Researcher: The surface this nanobody covers is mostly a stretch of loop and helix near the N-terminus of a YdhG-like domain-containing protein, with a second loop alongside.

The target sequence is: MDKSKIQFKTIDDYIAPFPKNVRNILKELRLAIKETAPKVEETISYGIPTFDLNGRHLVHFAAYKNHIGFYPTQSGIQTFKNDLSSFKTSTGTIQFPLNKPIPFDLIKKIVKFRVKETESRKE

The starting nanobody is: QWQLVESGGGLVQAGGSLRLSCTASGFTYSIDSMGWYRQTAGNEREWVAFIYDGGDTWYADSVKGRFTISRDNAKNTVYLQMNSLKPEDTAVYYCAARSLEANLLSWGQGTPVTVSS

Co-folded model of the target and the binder:
Amino acid sequence: MDKSKIQFKTIDDYIAPFPKNVRNILKELRLAIKETAPKVEETISYGIPTFDLNGRHLVHFAAYKNHIGFYPTQSGIQTFKNDLSSFKTSTGTIQFPLNKPIPFDLIKKIVKFRVKETESRKE
Amino acid sequence: QWQLVESGGGLVQAGGSLRLSCTASGFTYSIDSMGWYRQTAGNEREWVAFIYDGGDTWYADSVKGRFTISRDNAKNTVYLQMNSLKPEDTAVYYCAARSLEANLLSWGQGTPVTVSS
């Protein structure tokens, strides 16, 4: 992807160019993930904010024109499909519109599921 | 085709000042912010300062109090006033423009700044 050719060093480097309302949402999302999964390590993968647990990608997020993209893997989407029925989804991706409240309580539940799933894998 | 053209880089002694400028042209979509990143050899780019559509500004901690970003009234040019320069500020400085409409962070060619001790 063209915008991902240049690797950012930190999630702050990614967030900086966005307008204030988007920056605040992204900061809140970052905090929600870290509060829910305190053992994660922050990084940048695929040019976007990434949270790793036990050497594996747990979740990612990114900001777009009209939505936040949240990437909890397909298992996260399938497990919460009923709660996600009003959101656009694709393989591994959920779109949260910026013109509606971001469902942070649901996001925390999905992250908690992903932590359990990731910790129950061997190795 | 859009362009971001930087100027104002160069060699300066520590404690000195430089003023970088960046002129944006040819964009067919809205620009939500303009600002600067910098890059040293072998490293990723790091943000320096941004000015946003509403006029607010945001600075990296390493440059707060020394650097000031501003915009021309015509809104086609942004400036970075760099005062009290340190050798650690040596980098290639890239102008950047963010558009949510286009889902794009656009970059200029970069202007080198060298701060000698």
């Amino acid at each position: 992807m063209d915008k991902s050719k240049i690797q950012f060093k930190t999630i702050d480097d990614y967030i900086a160019p966005f307008p204030k309302n988007v920056r605040n949402i992204l900061k809140e999302l970052r905090l929600a993930i870290k509060e829910t999964a305190p053992k994660v390590e922050e990084t940048i993968s695929y040019g976007i904010p990434t949270f790793d647990l036990n050497g594996r990608h747990l979740v990612h997020f990114a900001a777009y024109k009209n939505h936040i993209g949240f990437y909890p893997t397909q298992s996260g989407i399938q497990t919460f499909k009923n709660d996600l029925s009003s959101f656009k989804t694709s393989t591994g991706t959920i779109q949260f519109p910026l013109n509606k409240p971001i469902p942070f309580d649901l996001i925390k539940k999905i992250v908690k599921f992903r932590v359990k799933e990731t910790e129950s894998r061997k190795e | 085709q859009w362009q971001l053209v930087e100027s104002g880089g160069g060699l300066v002694q520590a404690g000195g000042s430089l003023r970088l400028s960046c002129t944006a042209s040819g964009f067919t979509y809205s620009i939500d912010s303009m600002g600067w990143y910098r890059q040293t050899a072998g490293n990723e780019r790091e943000w320096v300062a941004f000015i946003y559509d509403g006029g607010d500004t945001w600075y990296a901690d390493s440059v707060k109090g020394r650097f000031t970003i501003s915009r021309d009234n015509a809104k086609n040019t942004v400036y970075l006033q760099m005062n009290s320069l340190k050798p650690e500020d040596t980098a290639v400085y890239y102008c950047a423009a963010r558009s949510l409409e286009a889902n794009l962070l656009s970059w200029g060619q970069g202007t080198p700044v060298t701060v000698s001790s």

How do they meet?

Modeller: Every structure and outcome here comes from computation, with nothing measured. Numbering runs sequentially along each chain, without an antibody scheme. The binder's CDRs gather around target A16, P17, F18 and P19 and reach out to R23, Y64 and K65. Its framework lies against target I6 through K9, D12 and D13. Each mutant is compared with the reference, the best design so far, which is initially this one.

Researcher: In the binder's CDR1, S33 hydrogen-bonds to the backbone of target P17. What does S33→L do?

Modeller: It is predicted to bind far more weakly, and no reliable bound arrangement emerges. Leucine has no hydroxyl for that bond and is probably too bulky so near the target backbone.

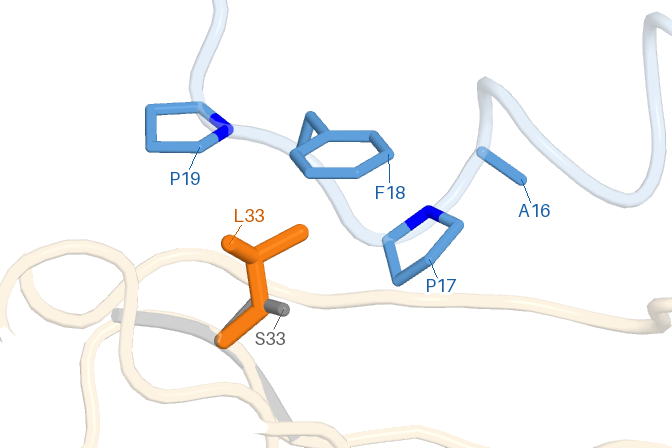
S33→L is laid onto the reference pose near target A16, P17, F18 and P19, with the old side chain gray, the new one orange and target residues blue. Each close-up shows one of several predicted models, with close polar atoms joined by dashes; the text counts only contacts that most of the models share.

Researcher: Consider S33→G + E101→R. Serine has its backbone bond, while E101, in CDR3, only grazes target K65.

Modeller: The pair ranks worse, and its placement is uncertain. Glycine gives up the hydrogen bond, and arginine could bring positive charge near the target lysine, but their effects can't be separated.

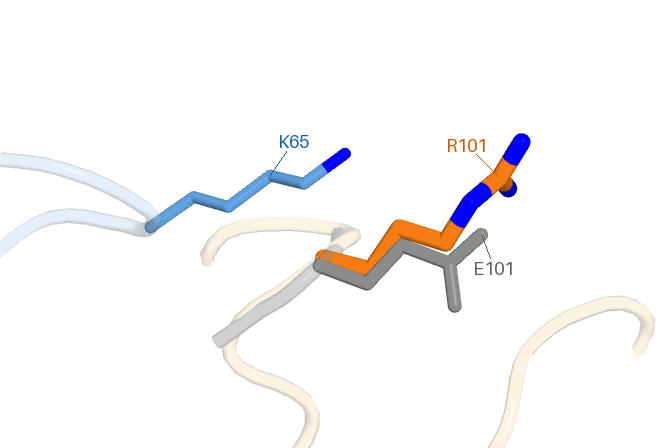
E101→R is shown beside target K65.

Researcher: And S33→F, putting a ring where the hydroxyl meets target P17?

Modeller: That is a large predicted loss, with no dependable pose. As with leucine, I would infer crowding on top of a missing hydrogen bond.

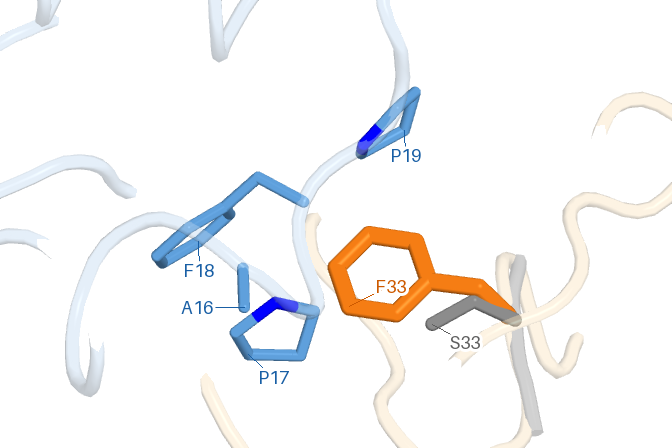
S33→F is overlaid on the reference pose by target A16 through P19.

Researcher: F50 in CDR2 rests on target A16 and P17, and N103 in CDR3 on target Y64. How does F50→I + N103→V fare?

Modeller: It ranks far worse and can't be placed with confidence. Both new side chains branch close to the backbone and may fit these surfaces poorly, though either mutation could be responsible.

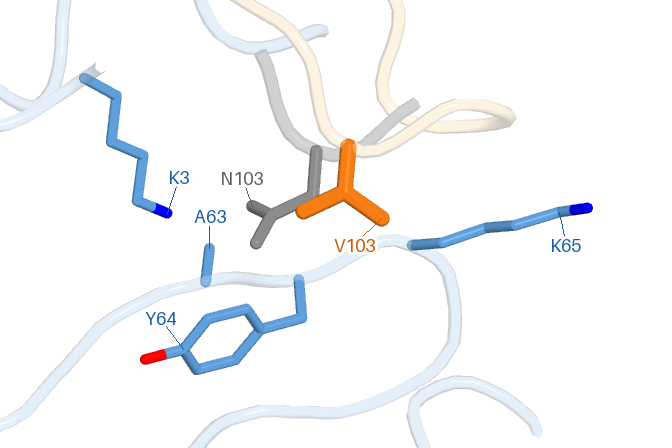
N103→V is set on the reference pose among target K3, A63, Y64 and K65.

Researcher: What about F50→W alone, enlarging the ring over target A16 and P17?

Modeller: Predicted binding is much weaker, and the new contacts are unresolved. Being aromatic is apparently not enough here, and the space may be sized for a single ring.

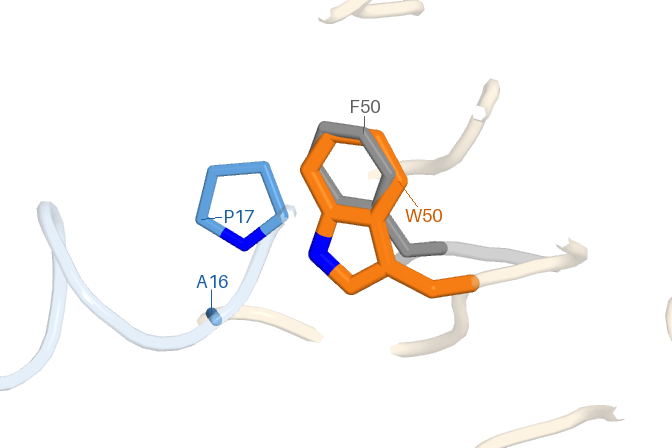
F50→W appears with target A16 and P17.

Researcher: D56 in CDR2 forms a salt bridge with target R23. What happens with D56→Q + N103→F, which also changes the residue against target Y64?

Modeller: This mutant is predicted to bind far worse, with no trustworthy geometry. Glutamine removes the charge and phenylalanine adds bulk, so there are two possible causes.

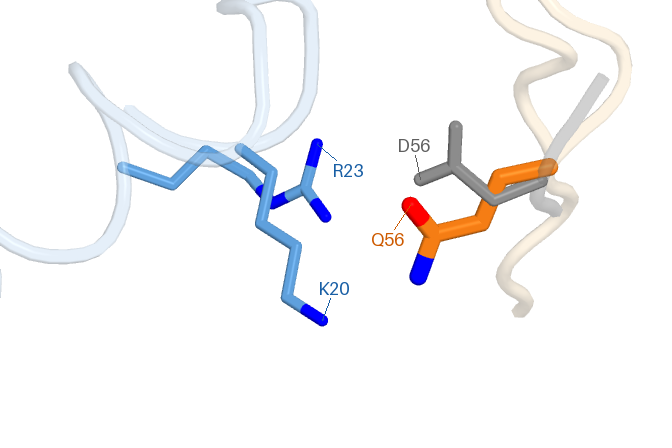
D56→Q is superimposed on the reference pose near target K20 and R23.

Researcher: Take D56→S + W58→N. D56 has that salt bridge, and its CDR2 neighbour W58 lies against target R23 and K27.

Modeller: It is predicted to bind far more tightly and becomes the reference. S56 has no lasting target contact, and N58 just brushes target R23. The new bonds are in the framework: binder R45 makes backbone-to-backbone hydrogen bonds with target Q7 and K9, and binder E46 forms a salt bridge with that K9. Smaller CDR2 side chains may let the nanobody settle against this loop. Neither mutation can take the credit alone, but the old salt bridge is dispensable in this combination.

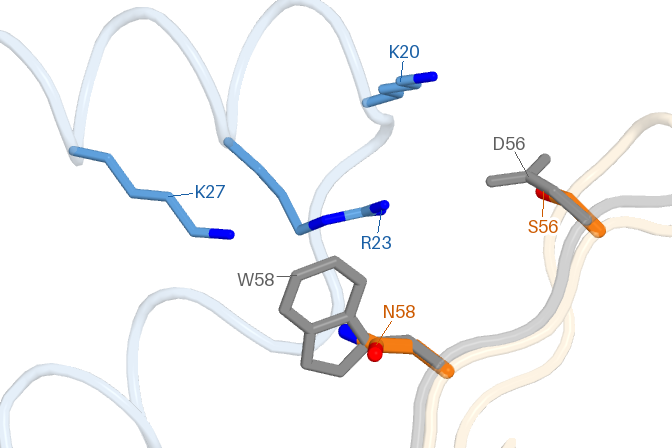
D56→S + W58→N is shown with target K20, R23 and K27.

Researcher: With those two carried forward, what does S33→L + R98→V give? S33 still bonds to target P17, and R98 in CDR3 leans on target P17 and F18.

Modeller: A large predicted loss, without a clear binding mode. Leucine at 33 is very costly by itself in the starting design, so this says little about the valine.

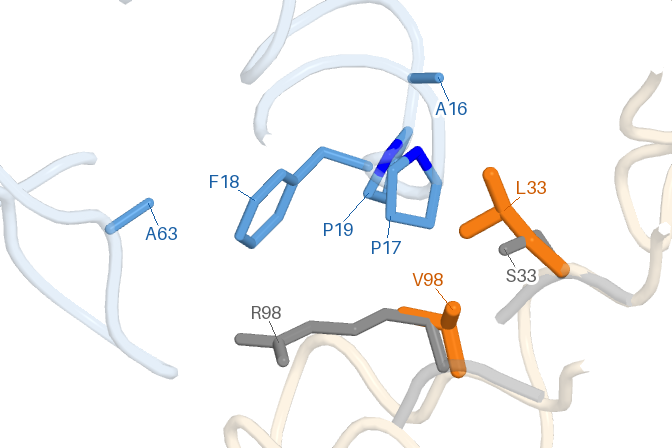
S33→L + R98→V is laid over the reference pose beside target A16 through P19 and A63.

Researcher: Y52 in CDR2 touches target P17 and R23 and hydrogen-bonds to both R23 and the A16 backbone. F50 covers target A16 and P17. How about F50→N + Y52→F?

Modeller: It ranks far below the reference, and its position on the target is unsettled. Asparagine sacrifices a nonpolar ring, while phenylalanine lacks tyrosine's hydrogen-bonding hydroxyl. Either or both could matter.

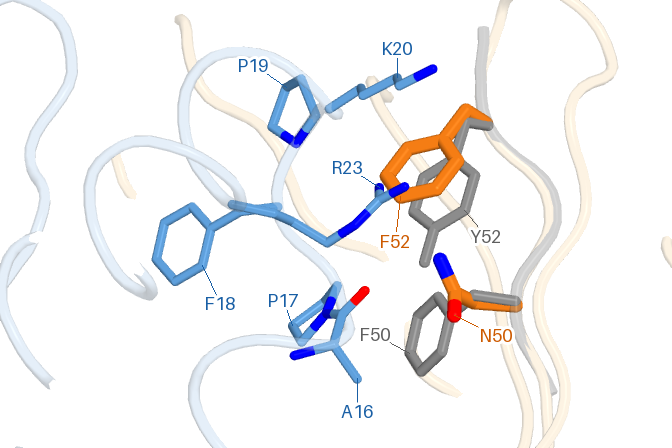
F50→N + Y52→F is placed on the reference pose near target A16 through K20 and R23.

Researcher: S30 in CDR1 makes no consistent contact with the target. What comes of S30→R?

Modeller: The mutant is predicted to bind better, so R30 joins the reference. The arginine finds no regular partner either, and the contacts don't explain the gain.

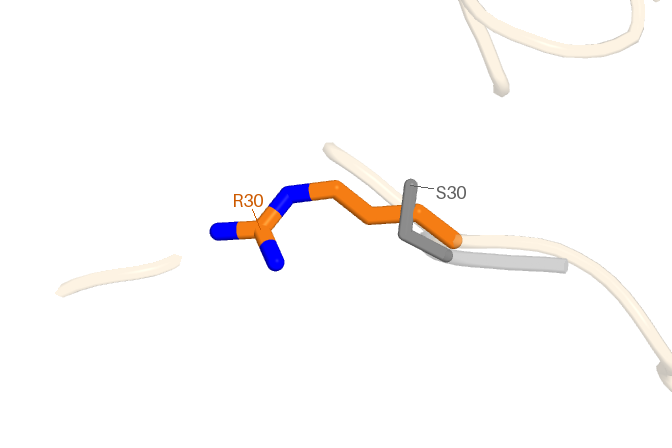
S30→R is shown with no target residue close enough to draw.

Researcher: On that background, how does S33→F do, replacing the serine bonded to target P17?

Modeller: It ranks far worse, again lacking a credible pose. The mutations elsewhere don't seem to have made room for a ring.

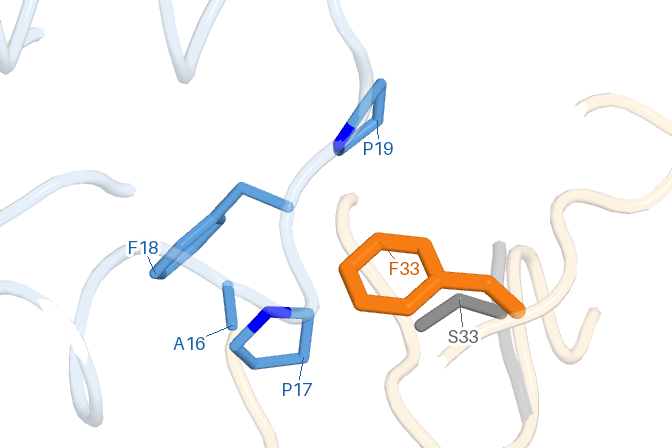
S33→F is mapped onto the reference pose alongside target A16 through P19.

Researcher: And N103→M by itself, where asparagine meets target Y64?

Modeller: Much weaker binding is predicted, and the complex is too uncertain to read contacts from. This time the cost belongs to position 103 alone. A short polar amide may suit this spot, which would also fit the valine and phenylalanine double mutants.

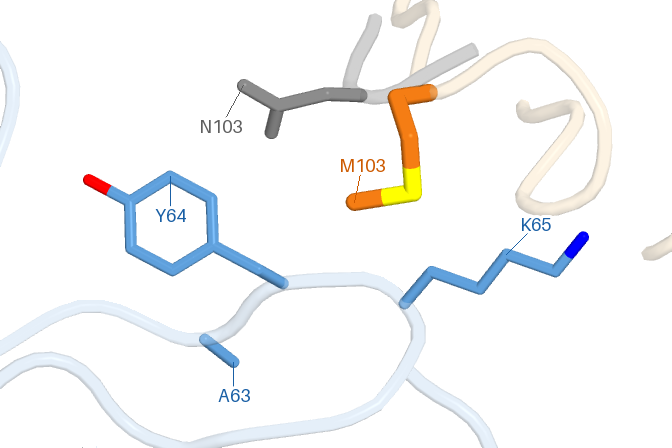
N103→M is overlaid on the reference pose by target A63, Y64 and K65.

Researcher: L105 in CDR3 sits against target F8 and P17. What is the effect of L105→F?

Modeller: It is predicted to bind worse. Phenylalanine reaches the same two residues, but binder Y52 loses its contact with target P17. The larger ring may nudge the surrounding interface out of place.

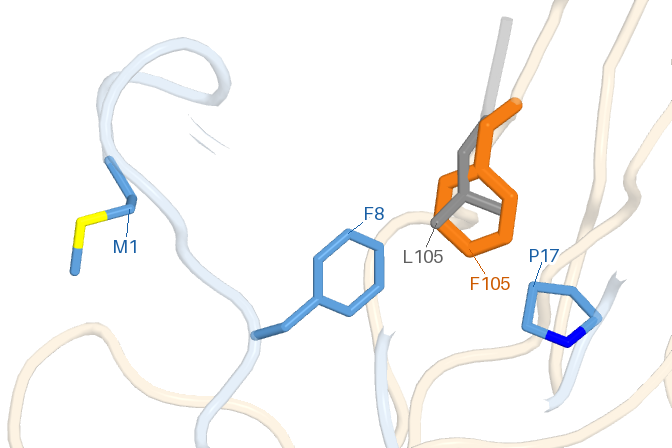
L105→F is drawn with target M1, F8 and P17.

Researcher: What about R98→V alone, where arginine lies along target P17 and F18?

Modeller: The predicted loss is large. Valine keeps target P17 but loses F18, and binder L105 also comes off P17. Valine is probably too short to fill this space.

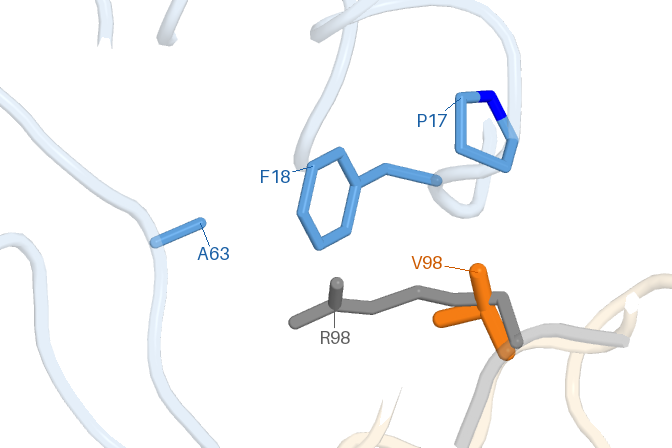
R98→V appears beside target P17, F18 and A63.

Researcher: In the reference, L100 of CDR3 spans target F18, P19, Y64 and K65. How does L100→T compare?

Modeller: It ranks worse. Threonine retains only target K65, while binder D32 loses target P19 and binder Y52 loses target P17. Leucine's longer nonpolar side chain seems better suited to bridging the two target loops.

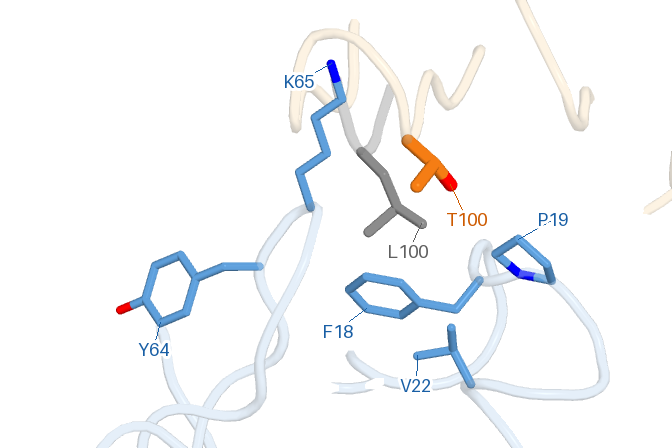
L100→T is shown among target F18, P19, V22, Y64 and K65.

Researcher: S33→G + F50→L changes both the serine bonded to target P17 and the ring over target A16 and P17. What is the result?

Modeller: It is predicted to bind much more weakly, with no well-defined pose. Two contacts around the same proline are probably compromised, though I can't apportion the loss.

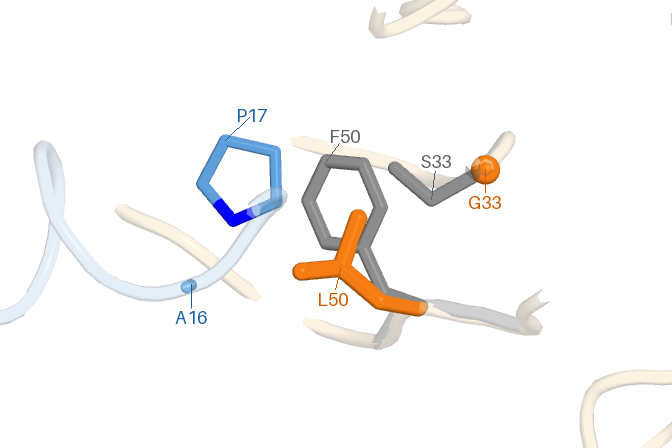
S33→G + F50→L is set on the reference pose next to target A16 and P17.

Researcher: And R98→L, at the arginine touching target P17 and F18?

Modeller: That is a predicted gain, and it becomes the reference. Leucine keeps both contacts, although binder D32 no longer touches target P19. Taken with valine, this suggests the proline and aromatic ring call for sufficient nonpolar reach and have no need of a charge.

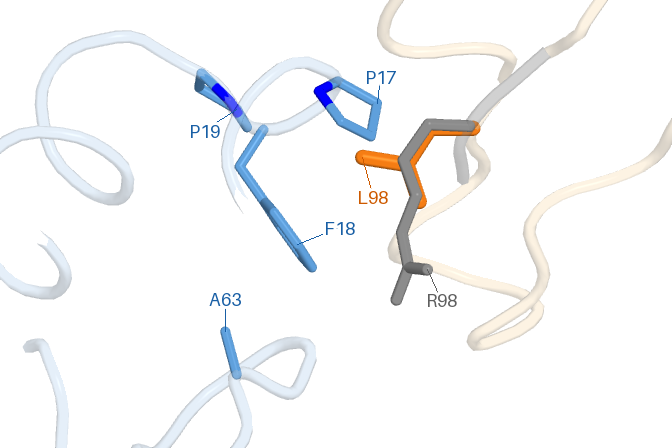
R98→L is drawn with target P17, F18, P19 and A63.

Researcher: With L98 in place, what does S33→A do? It removes only the hydroxyl that bonds to the target P17 backbone.

Modeller: It ranks far worse, and no bound arrangement is convincing. Alanine adds no bulk, so crowding can't explain every loss at this position. The hydrogen bond itself probably matters, since glycine, leucine and phenylalanine can't supply it either.

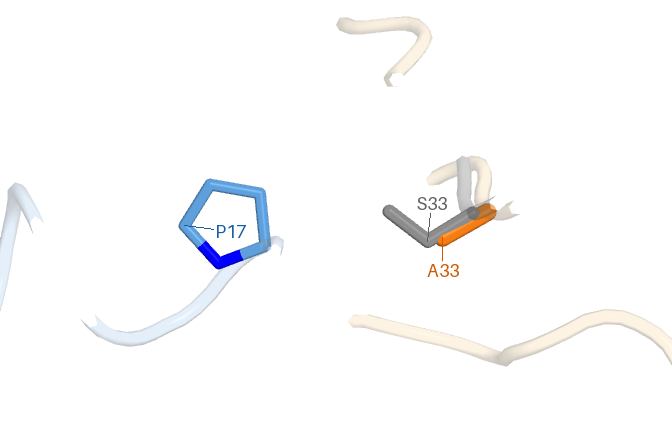
S33→A is laid onto the reference pose beside target P17.

Researcher: Which design ranks best overall?

Modeller: The one carrying S30→R + D56→S + W58→N + R98→L. It is predicted to bind far more tightly than the start, and its interface is modelled with confidence.

Its sequence is: QWQLVESGGGLVQAGGSLRLSCTASGFTYRIDSMGWYRQTAGNEREWVAFIYDGGSTNYADSVKGRFTISRDNAKNTVYLQMNSLKPEDTAVYYCAALSLEANLLSWGQGTPVTVSS

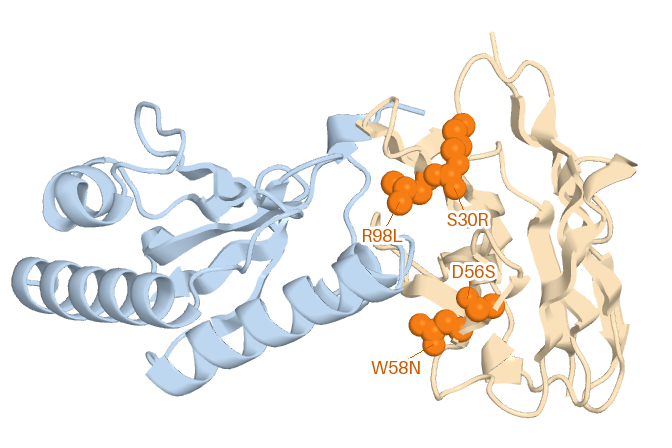
The whole final complex is shown with the target pale blue, the binder pale orange and the side chains that differ from the start as orange spheres.

Researcher: What does this target want from a binder?

Modeller: The predictions favor a closely fitted nonpolar surface around target P17 and F18, built from binder F50 and leucines at 98, 100 and 105. They also favor serine at binder position 33 to bond with the target backbone, and asparagine at 103 against target Y64. Binder Y52 adds hydrogen bonds to target A16 and R23, though no mutant isolates its contribution.

The framework carries the rest of the modelled interface. Binder Y37 and W47 hydrogen-bond to target D13, binder W107 covers target F8, and binder N43 through E46 run along target K5 through K9. Small polar residues at binder positions 56 and 58 are favored as a pair, and arginine at 30 for reasons that remain unclear.

In the binder, the predictions argue against replacing S33, enlarging F50 or L105, putting short branched residues at 98 or 100, and making 103 hydrophobic.